# Reshaping a minibinder against an NHL repeat-containing protein

The starting design is a 78-residue minibinder built from three helices. It lies across strands and neighbouring loops of its target, an NHL repeat-containing protein from Didymodactylos carnosus, or possibly one domain of it. All structures and binding outcomes here are computational estimates, and none has been measured.

Target sequence: MIVTTNLSLPTGIFVDQCDTIYVAAFAQYFIIKFTKNNSTGIIVTGIPGEPGSDMNHLWFPHDVILDPYGNLYIADSSNRRIQRLSAKDGLMETIVDDGGSASEHLDSSF

Starting binder: PLSLRELRLLIFTSPDPEVVRKAFREFGRRLKEMGISVEGGDLVLDIVLEGALQLNPGVSEEDIEEAYREAKEVLESN

Backbone model:
Amino acid sequence: MIVTTNLSLPTGIFVDQCDTIYVAAFAQYFIIKFTKNNSTGIIVTGIPGEPGSDMNHLWFPHDVILDPYGNLYIADSSNRRIQRLSAKDGLMETIVDDGGSASEHLDSSF
Amino acid sequence: PLSLRELRLLIFTSPDPEVVRKAFREFGRRLKEMGISVEGGDLVLDIVLEGALQLNPGVSEEDIEEAYREAKEVLESN
Repeated sequence: MIVTTNLSLPTGIFVDQCDTIYVAAFAQYFIIKFTKNNSTGIIVTGIPGEPGSDMNHLWFPHDVILDPYGNLYIADSSNRRIQRLSAKDGLMETIVDDGGSASEHLDSSF
Repeated sequence: PLSLRELRLLIFTSPDPEVVRKAFREFGRRLKEMGISVEGGDLVLDIVLEGALQLNPGVSEEDIEEAYREAKEVLESN
């Protein structure tokens, strides 16, 4: 099992420089964002109420962050993976799949 | 004025219940100011509440929940 030596805070929420709020709906299994122009929110990924391990589902997603290029990183905690949603083409890929991590490994240092 | 990111950090890490209460309330006010729907704002505040309960060892659950209720009241006010 890989455990970081740095304490990281599971946040479930990320706010970018444009005041867009990204939320990992932990027990509802999706990521949603809220912008000034969309008061009801836009589901970014995950299917509300449906956990799963394929590329269209999440399972207890614990955290979400963006890198400077707009790529979204999701701690898909019960699937023990980090998913990345590419800003360029919208493709979802697994970038960490270590199977042994139950902690939040997302790091805002990207 | 503090950013939403700074307010969130205070809610999650401050050992002072008054700081948490004020930051949570201001977070709710800022959600309302940006025009988020009540349903969307409630979802956001619920996630912040769960984060605070899991992460903030310096403030009691009772005080965190009270701060949350104040923030919801601000969000839902006229």

In the binder's helix 1, Leu4 and Arg5 rest on target Val15, while Arg8 hydrogen-bonds to target Thr11 and Ile13, and Phe12 leans on that threonine. Met34 in helix 2 touches target Ile21. In the following loop, Ile36 meets target Phe34 and Ser37 pairs with the backbone of target Ser39. Helix 3 lays Val44, Ile47 and Leu55 on target Phe34, Val23 and Pro10, respectively.

Each candidate carries mutations in the binder and is compared with the parent sequence, the best design so far.

## Candidate 1: p.Leu43Phe, p.Val44Ile and p.Ile47His

True or false: with these three mutations, the binder is predicted to bind less well than the parent sequence.

Result: False; predicted binding improves, and all three are carried forward. In helix 3, Leu43 only grazes the target, whereas Phe43 sits against target Val23 and Phe34. Ile44 keeps valine's contact with target Phe34 and also reaches Ile21. His47 stays on target Val23 but gives up Gly12. Fuller coverage of this hydrophobic patch probably helps, though the comparison cannot single out one mutation.

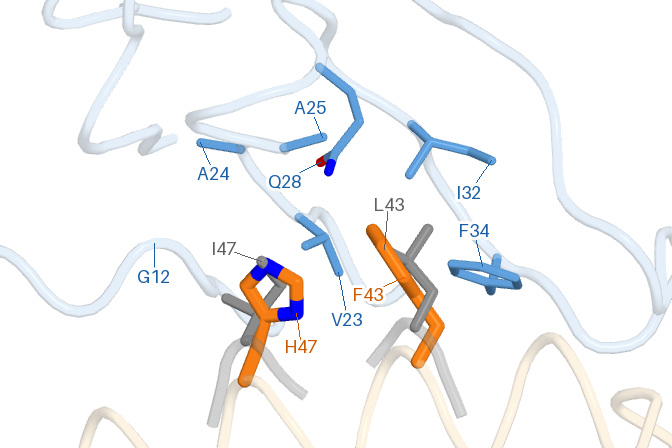
The p.Ile47His and p.Leu43Phe sites near target Val23, Ile32 and Phe34, with old side chains gray, new ones orange and target residues blue. The close-ups each come from a single predicted structure, whose polar contacts are dashed; the text counts only contacts that most of the models share.

## Candidate 2: p.Leu4Asn, p.Ile36His and p.Gly40Val

Is this variant a predicted improvement over the parent sequence?

Result: No, it is a large step backward. In the parent, Leu4 covers target Asp19 and Ile21, Ile36 rests on target Phe34, and Gly40 in helix 3 just brushes that ring. The variant cannot be placed reliably. Making two hydrophobic contacts polar could be responsible, as could crowding by valine.

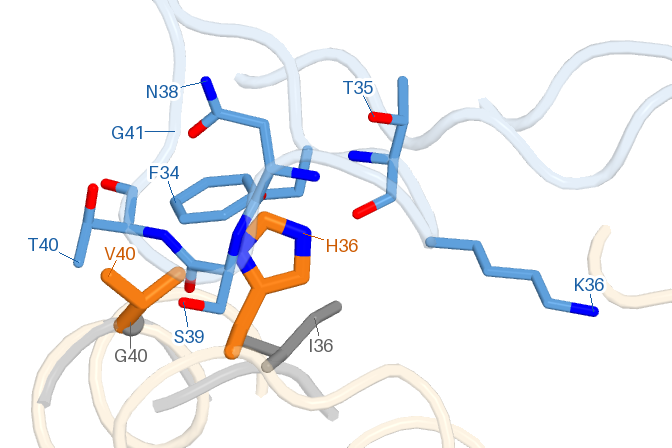
The p.Ile36His and p.Gly40Val sites near target Phe34 and Ser39, with the variant overlaid on the parent's pose.

## Candidate 3: p.Phe43His

Does the p.Phe43His variant lose predicted affinity for the target?

Result: Yes, a great deal. Phe43 lies against target Val23 and Phe34, but with histidine no dependable binding arrangement emerges. A ring alone seems insufficient: the smaller, more polar imidazole is probably a poor match for these greasy neighbours.

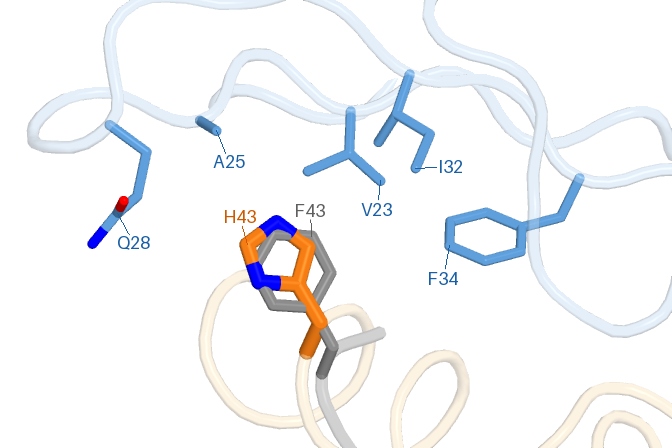
The p.Phe43His site beside target Val23, Ile32 and Phe34.

## Candidate 4: p.Val48Asn

What consequence does p.Val48Asn have for predicted binding?

Result: Essentially none, so the parent stays. Val48 in helix 3 only skims target Ile13, and asparagine makes no lasting contact. The binder shifts, gaining hydrogen bonds from Arg8 to target Thr11 and Gly12 while losing those to target Asp19 and Val15. These changes may offset each other.

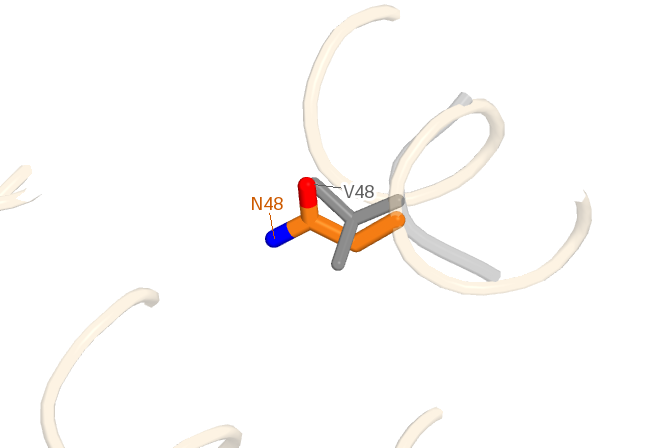
The p.Val48Asn site, with the old binder overlaid on the new pose and no target residue near enough to draw.

## Candidate 5: p.Leu4Phe

True or false: with p.Leu4Phe, the binder is expected to bind less well than the parent sequence.

Result: True, modelled binding weakens. Leu4 nestles against target Asp19 and Ile21, with a backbone hydrogen bond to the aspartate. The phenylalanine variant has no trustworthy pose, so contacts cannot explain the loss.

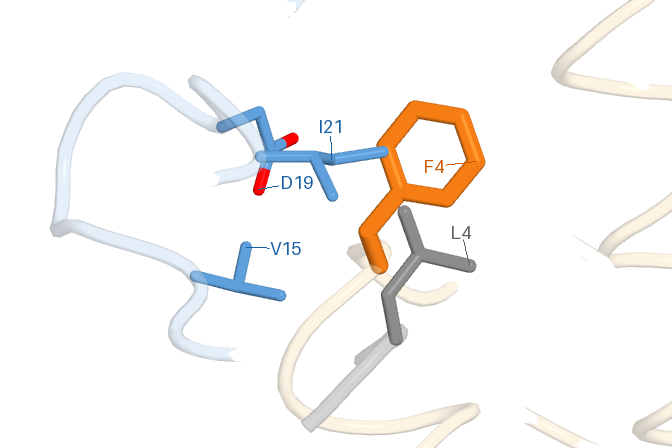
The p.Leu4Phe site beside target Val15, Asp19 and Ile21.

## Candidate 6: p.Arg8Leu

Is the p.Arg8Leu variant a predicted improvement over the parent sequence?

Result: Yes, a large one, and it becomes the parent. Arg8 hydrogen-bonds to the backbone of target Ile13, whereas leucine only lightly touches target Val15. The bond from binder Leu4 to target Asp19 also disappears. Contacts alone do not explain the gain, but leucine may avoid the cost of burying a charge beside a hydrophobic strand.

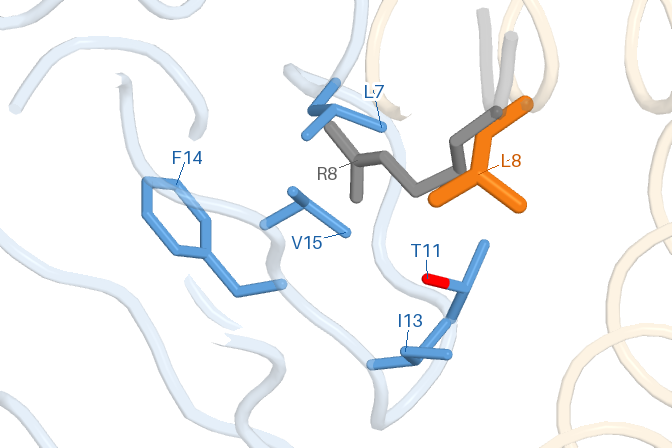
The p.Arg8Leu site near target Thr11, Ile13 and Val15.

## Candidate 7: p.Ser37Asp

Does the p.Ser37Asp variant lose predicted affinity?

Result: No, computed affinity is preserved, and the parent stays. Aspartate drops serine's side-chain hydrogen bond to target Ser39 and rests against Ser39 and Thr40 instead. The bond between the two backbones survives, suggesting that it matters more than this loop side chain.

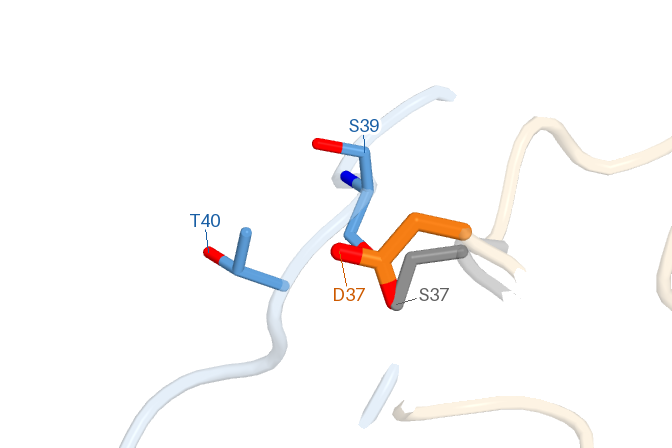
The p.Ser37Asp site beside target Ser39 and Thr40.

## Candidate 8: p.Gly51Ser

What consequence does p.Gly51Ser have for modelled binding?

Result: Predicted binding becomes stronger, and the mutation is carried forward. Gly51 in helix 3 hardly reaches target Thr11, while serine hydrogen-bonds to its backbone. Binder His47 gains bonds to the backbone of target Thr11 and Gly12, and Phe43 reaches target Phe30. This small polar network apparently outweighs a lost salt bridge between binder Arg30 and target Asp19.

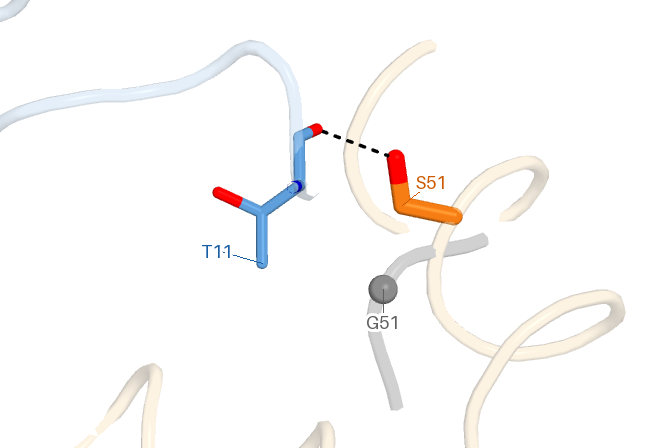
The p.Gly51Ser site beside target Thr11.

## Candidate 9: p.Leu9Ile, p.Phe12Met and p.Ser51Met

True or false: with these mutations, predicted binding falls below that of the parent sequence.

Result: True, it falls. In helix 1, Ile9 loses leucine's contact with target Leu7, and Met12 keeps target Thr11 but misses Ile13. Met51 touches target Thr11 but cannot replace serine's hydrogen bond. Any of these losses could contribute.

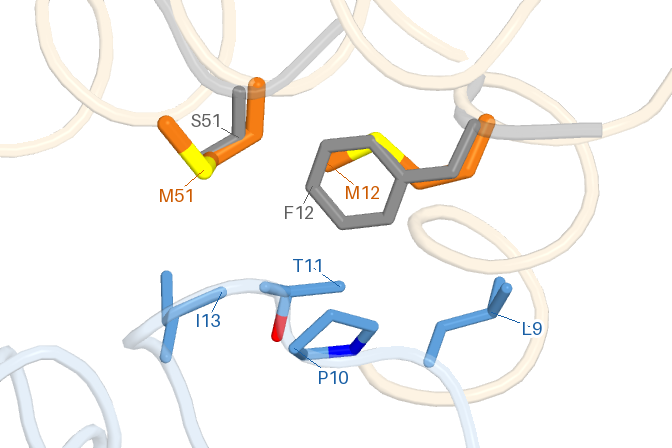
The p.Phe12Met and p.Ser51Met sites near target Pro10, Thr11 and Ile13.

## Candidate 10: p.Leu4His, p.Met34Asn and p.Phe43Trp

Is this variant expected to improve on the parent sequence?

Result: No, it is predicted to be far worse. His4 and Asn34 each hydrogen-bond to target Asp19, but both abandon target Ile21. Trp43 keeps all of phenylalanine's partners and adds target Ala25. Uncovering target Ile21 is a plausible cause, although tryptophan's bulk cannot be excluded.

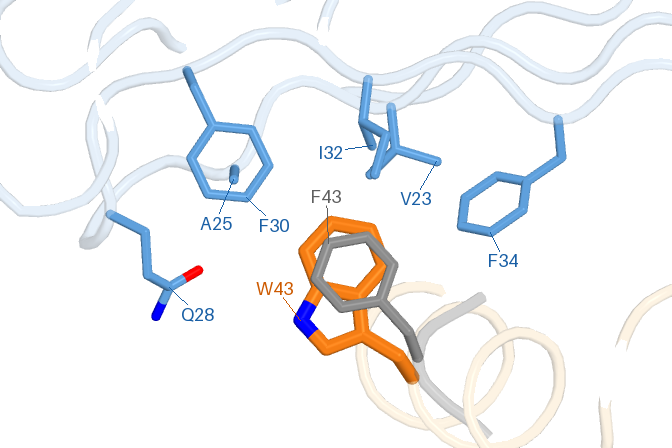
The p.Phe43Trp site among target Val23, Ala25, Phe30, Ile32 and Phe34.

## Candidate 11: p.Phe43Ser

Does the p.Phe43Ser variant lose computed affinity?

Result: Yes, predicted affinity drops sharply. Phe43 spans target Val23, Phe30, Ile32 and Phe34, and serine holds on to none of them. Together with the histidine result, this suggests that the patch needs a large nonpolar side chain.

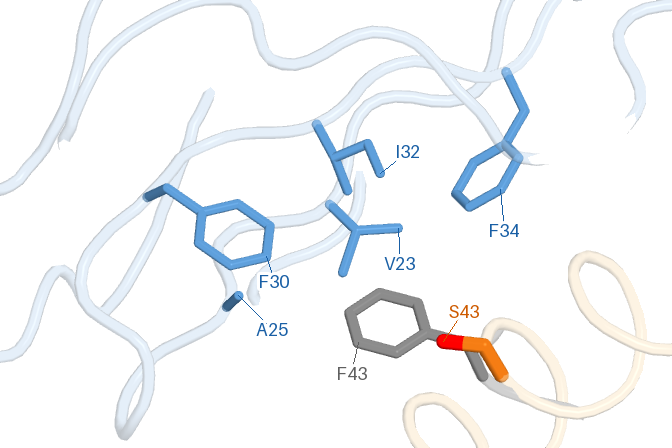
The p.Phe43Ser site facing target Val23, Phe30, Ile32 and Phe34.

## Candidate 12: p.Ile44Val

What consequence does p.Ile44Val have for predicted binding?

Result: Modelled binding becomes weaker. Restoring the original valine keeps the contact with target Phe34 but loses Ile21, and the returning salt bridge from binder Arg30 to target Asp19 does not compensate. This single reversal supports keeping isoleucine, probably for the reach of its extra carbon.

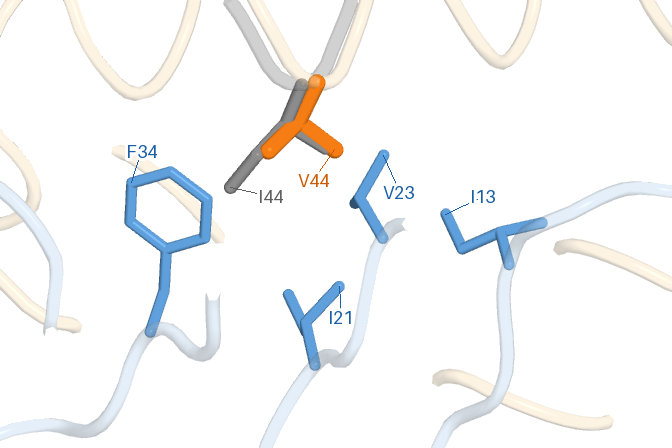
The p.Ile44Val site near target Ile21, Val23 and Phe34.

## Candidate 13: p.Ser37Asn

True or false: with p.Ser37Asn, the binder is predicted to bind less well than the parent sequence.

Result: False; it is expected to bind about as well, and the parent stays. Asparagine reproduces serine's hydrogen bonds and packing with target Ser39. As with aspartate, the backbone pairing persists.

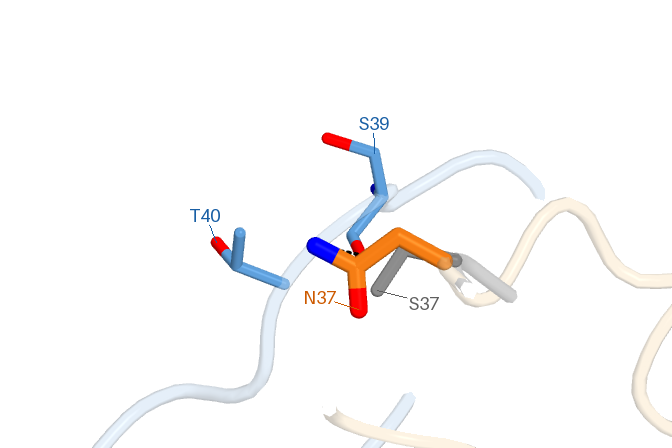
The p.Ser37Asn site beside target Ser39 and Thr40.

## Candidate 14: p.Leu4Lys, p.Arg5Lys and p.Ile36Lys

Is this variant a predicted improvement over the parent sequence?

Result: No, it is a step backward. Lys4 retains leucine's contacts and adds a salt bridge to target Asp19. However, Lys5 loses arginine's hydrogen bond to the backbone of target Val15, and Lys36 leaves target Phe34. Binder Ser37 loses its backbone pairing, and Met34 slips off target Ile21. One new charge pair seems unable to repay these combined losses.

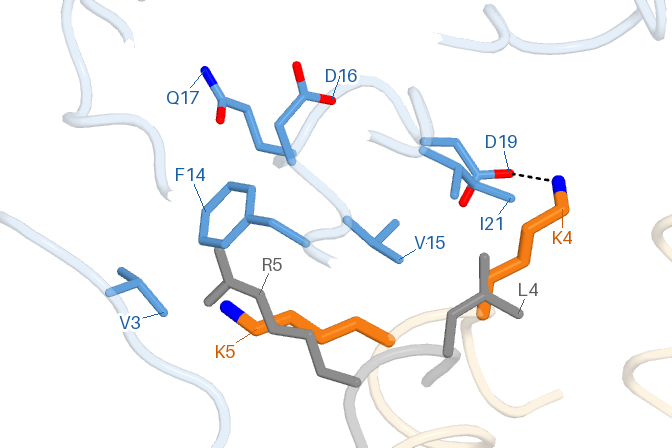
The p.Leu4Lys and p.Arg5Lys sites near target Val15, Asp16, Asp19 and Ile21.

## Candidate 15: p.Phe12Val

Does the p.Phe12Val variant lose predicted affinity?

Result: Yes, computed affinity falls. Phe12 bridges target Thr11 and Ile13, while the shorter valine reaches only Thr11. Binder His47 also loses its bonds to target Thr11 and Gly12, so the ring may both cover the strand and steady the nearby polar network.

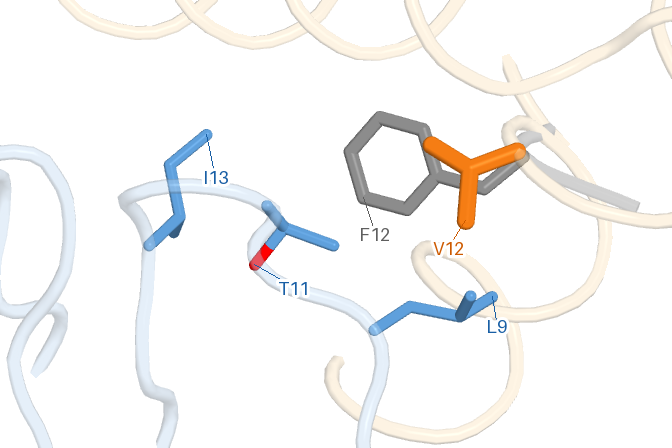
The p.Phe12Val site near target Leu9, Thr11 and Ile13.

## Candidate 16: p.Leu4Phe

What consequence does p.Leu4Phe have for predicted binding in the current parent sequence?

Result: Next to none, so leucine stays. Phenylalanine keeps the contacts with target Val15 and Asp19 but misses Ile21, while binder Met34 picks up target Thr35. The same mutation fares worse in candidate 5, before p.Arg8Leu and p.Gly51Ser, so its effect appears to depend on the rest of the interface.

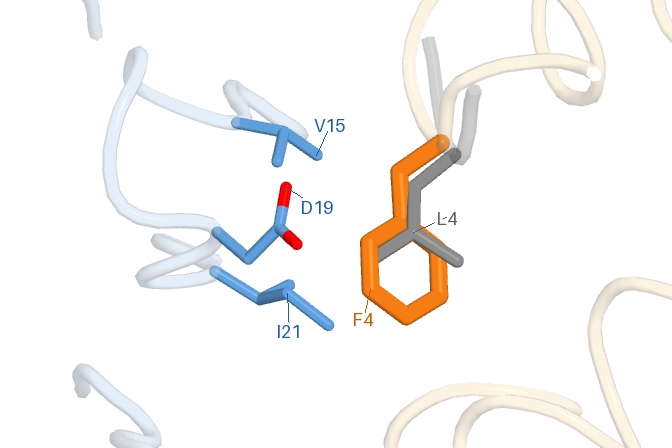
The p.Leu4Phe site near target Val15, Asp19 and Ile21.

## The resulting design

The best design is candidate 8, which combines p.Arg8Leu, p.Leu43Phe, p.Val44Ile, p.Ile47His and p.Gly51Ser. It is predicted to bind far better than the starting design, and its interface is modelled with confidence.

Final binder: PLSLRELLLLIFTSPDPEVVRKAFREFGRRLKEMGISVEGGDFILDHVLESALQLNPGVSEEDIEEAYREAKEVLESN

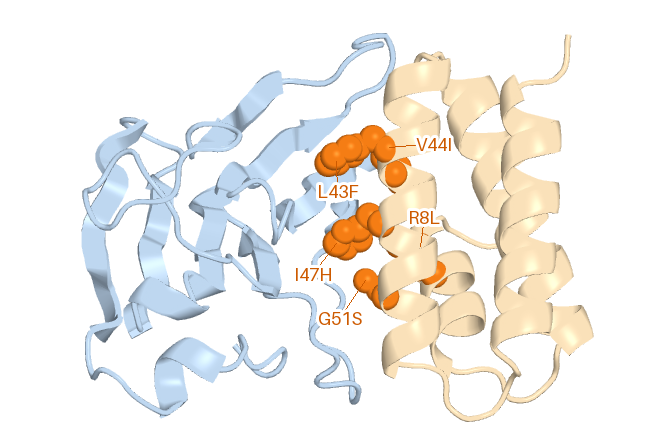
The whole final complex, with the target pale blue, the binder pale orange and side chains that differ from the start as orange spheres.

## What this target wants from a binder

The predictions favor broad hydrophobic coverage of the target's strands. Binder Phe43 spans target Val23, Phe30, Ile32 and Phe34, and Ile44 links target Phe34 to Ile21. Binder Leu4, Met34 and Ile36 flank that patch, though their individual contributions are less certain. Over target Ile13, the models prefer phenylalanine at binder position 12 and leucine to arginine at position 8, where Leu8 settles against that isoleucine in the final model.

The favored polar contacts go mainly to the target's backbone: binder Ser51 and His47 at the Thr11–Gly12 loop, Arg5 at Val15, and position 37 at Ser39. Position 37 accepts serine, aspartate or asparagine, and position 48 tolerates asparagine in the one background tested.

The predictions argue against small or polar residues at binder position 43 and against shortening positions 12 or 44. They also give no support to trading hydrophobic coverage for bonds to target Asp19, since the variants that add a hydrogen bond or salt bridge there while uncovering part of the patch are predicted to bind less well.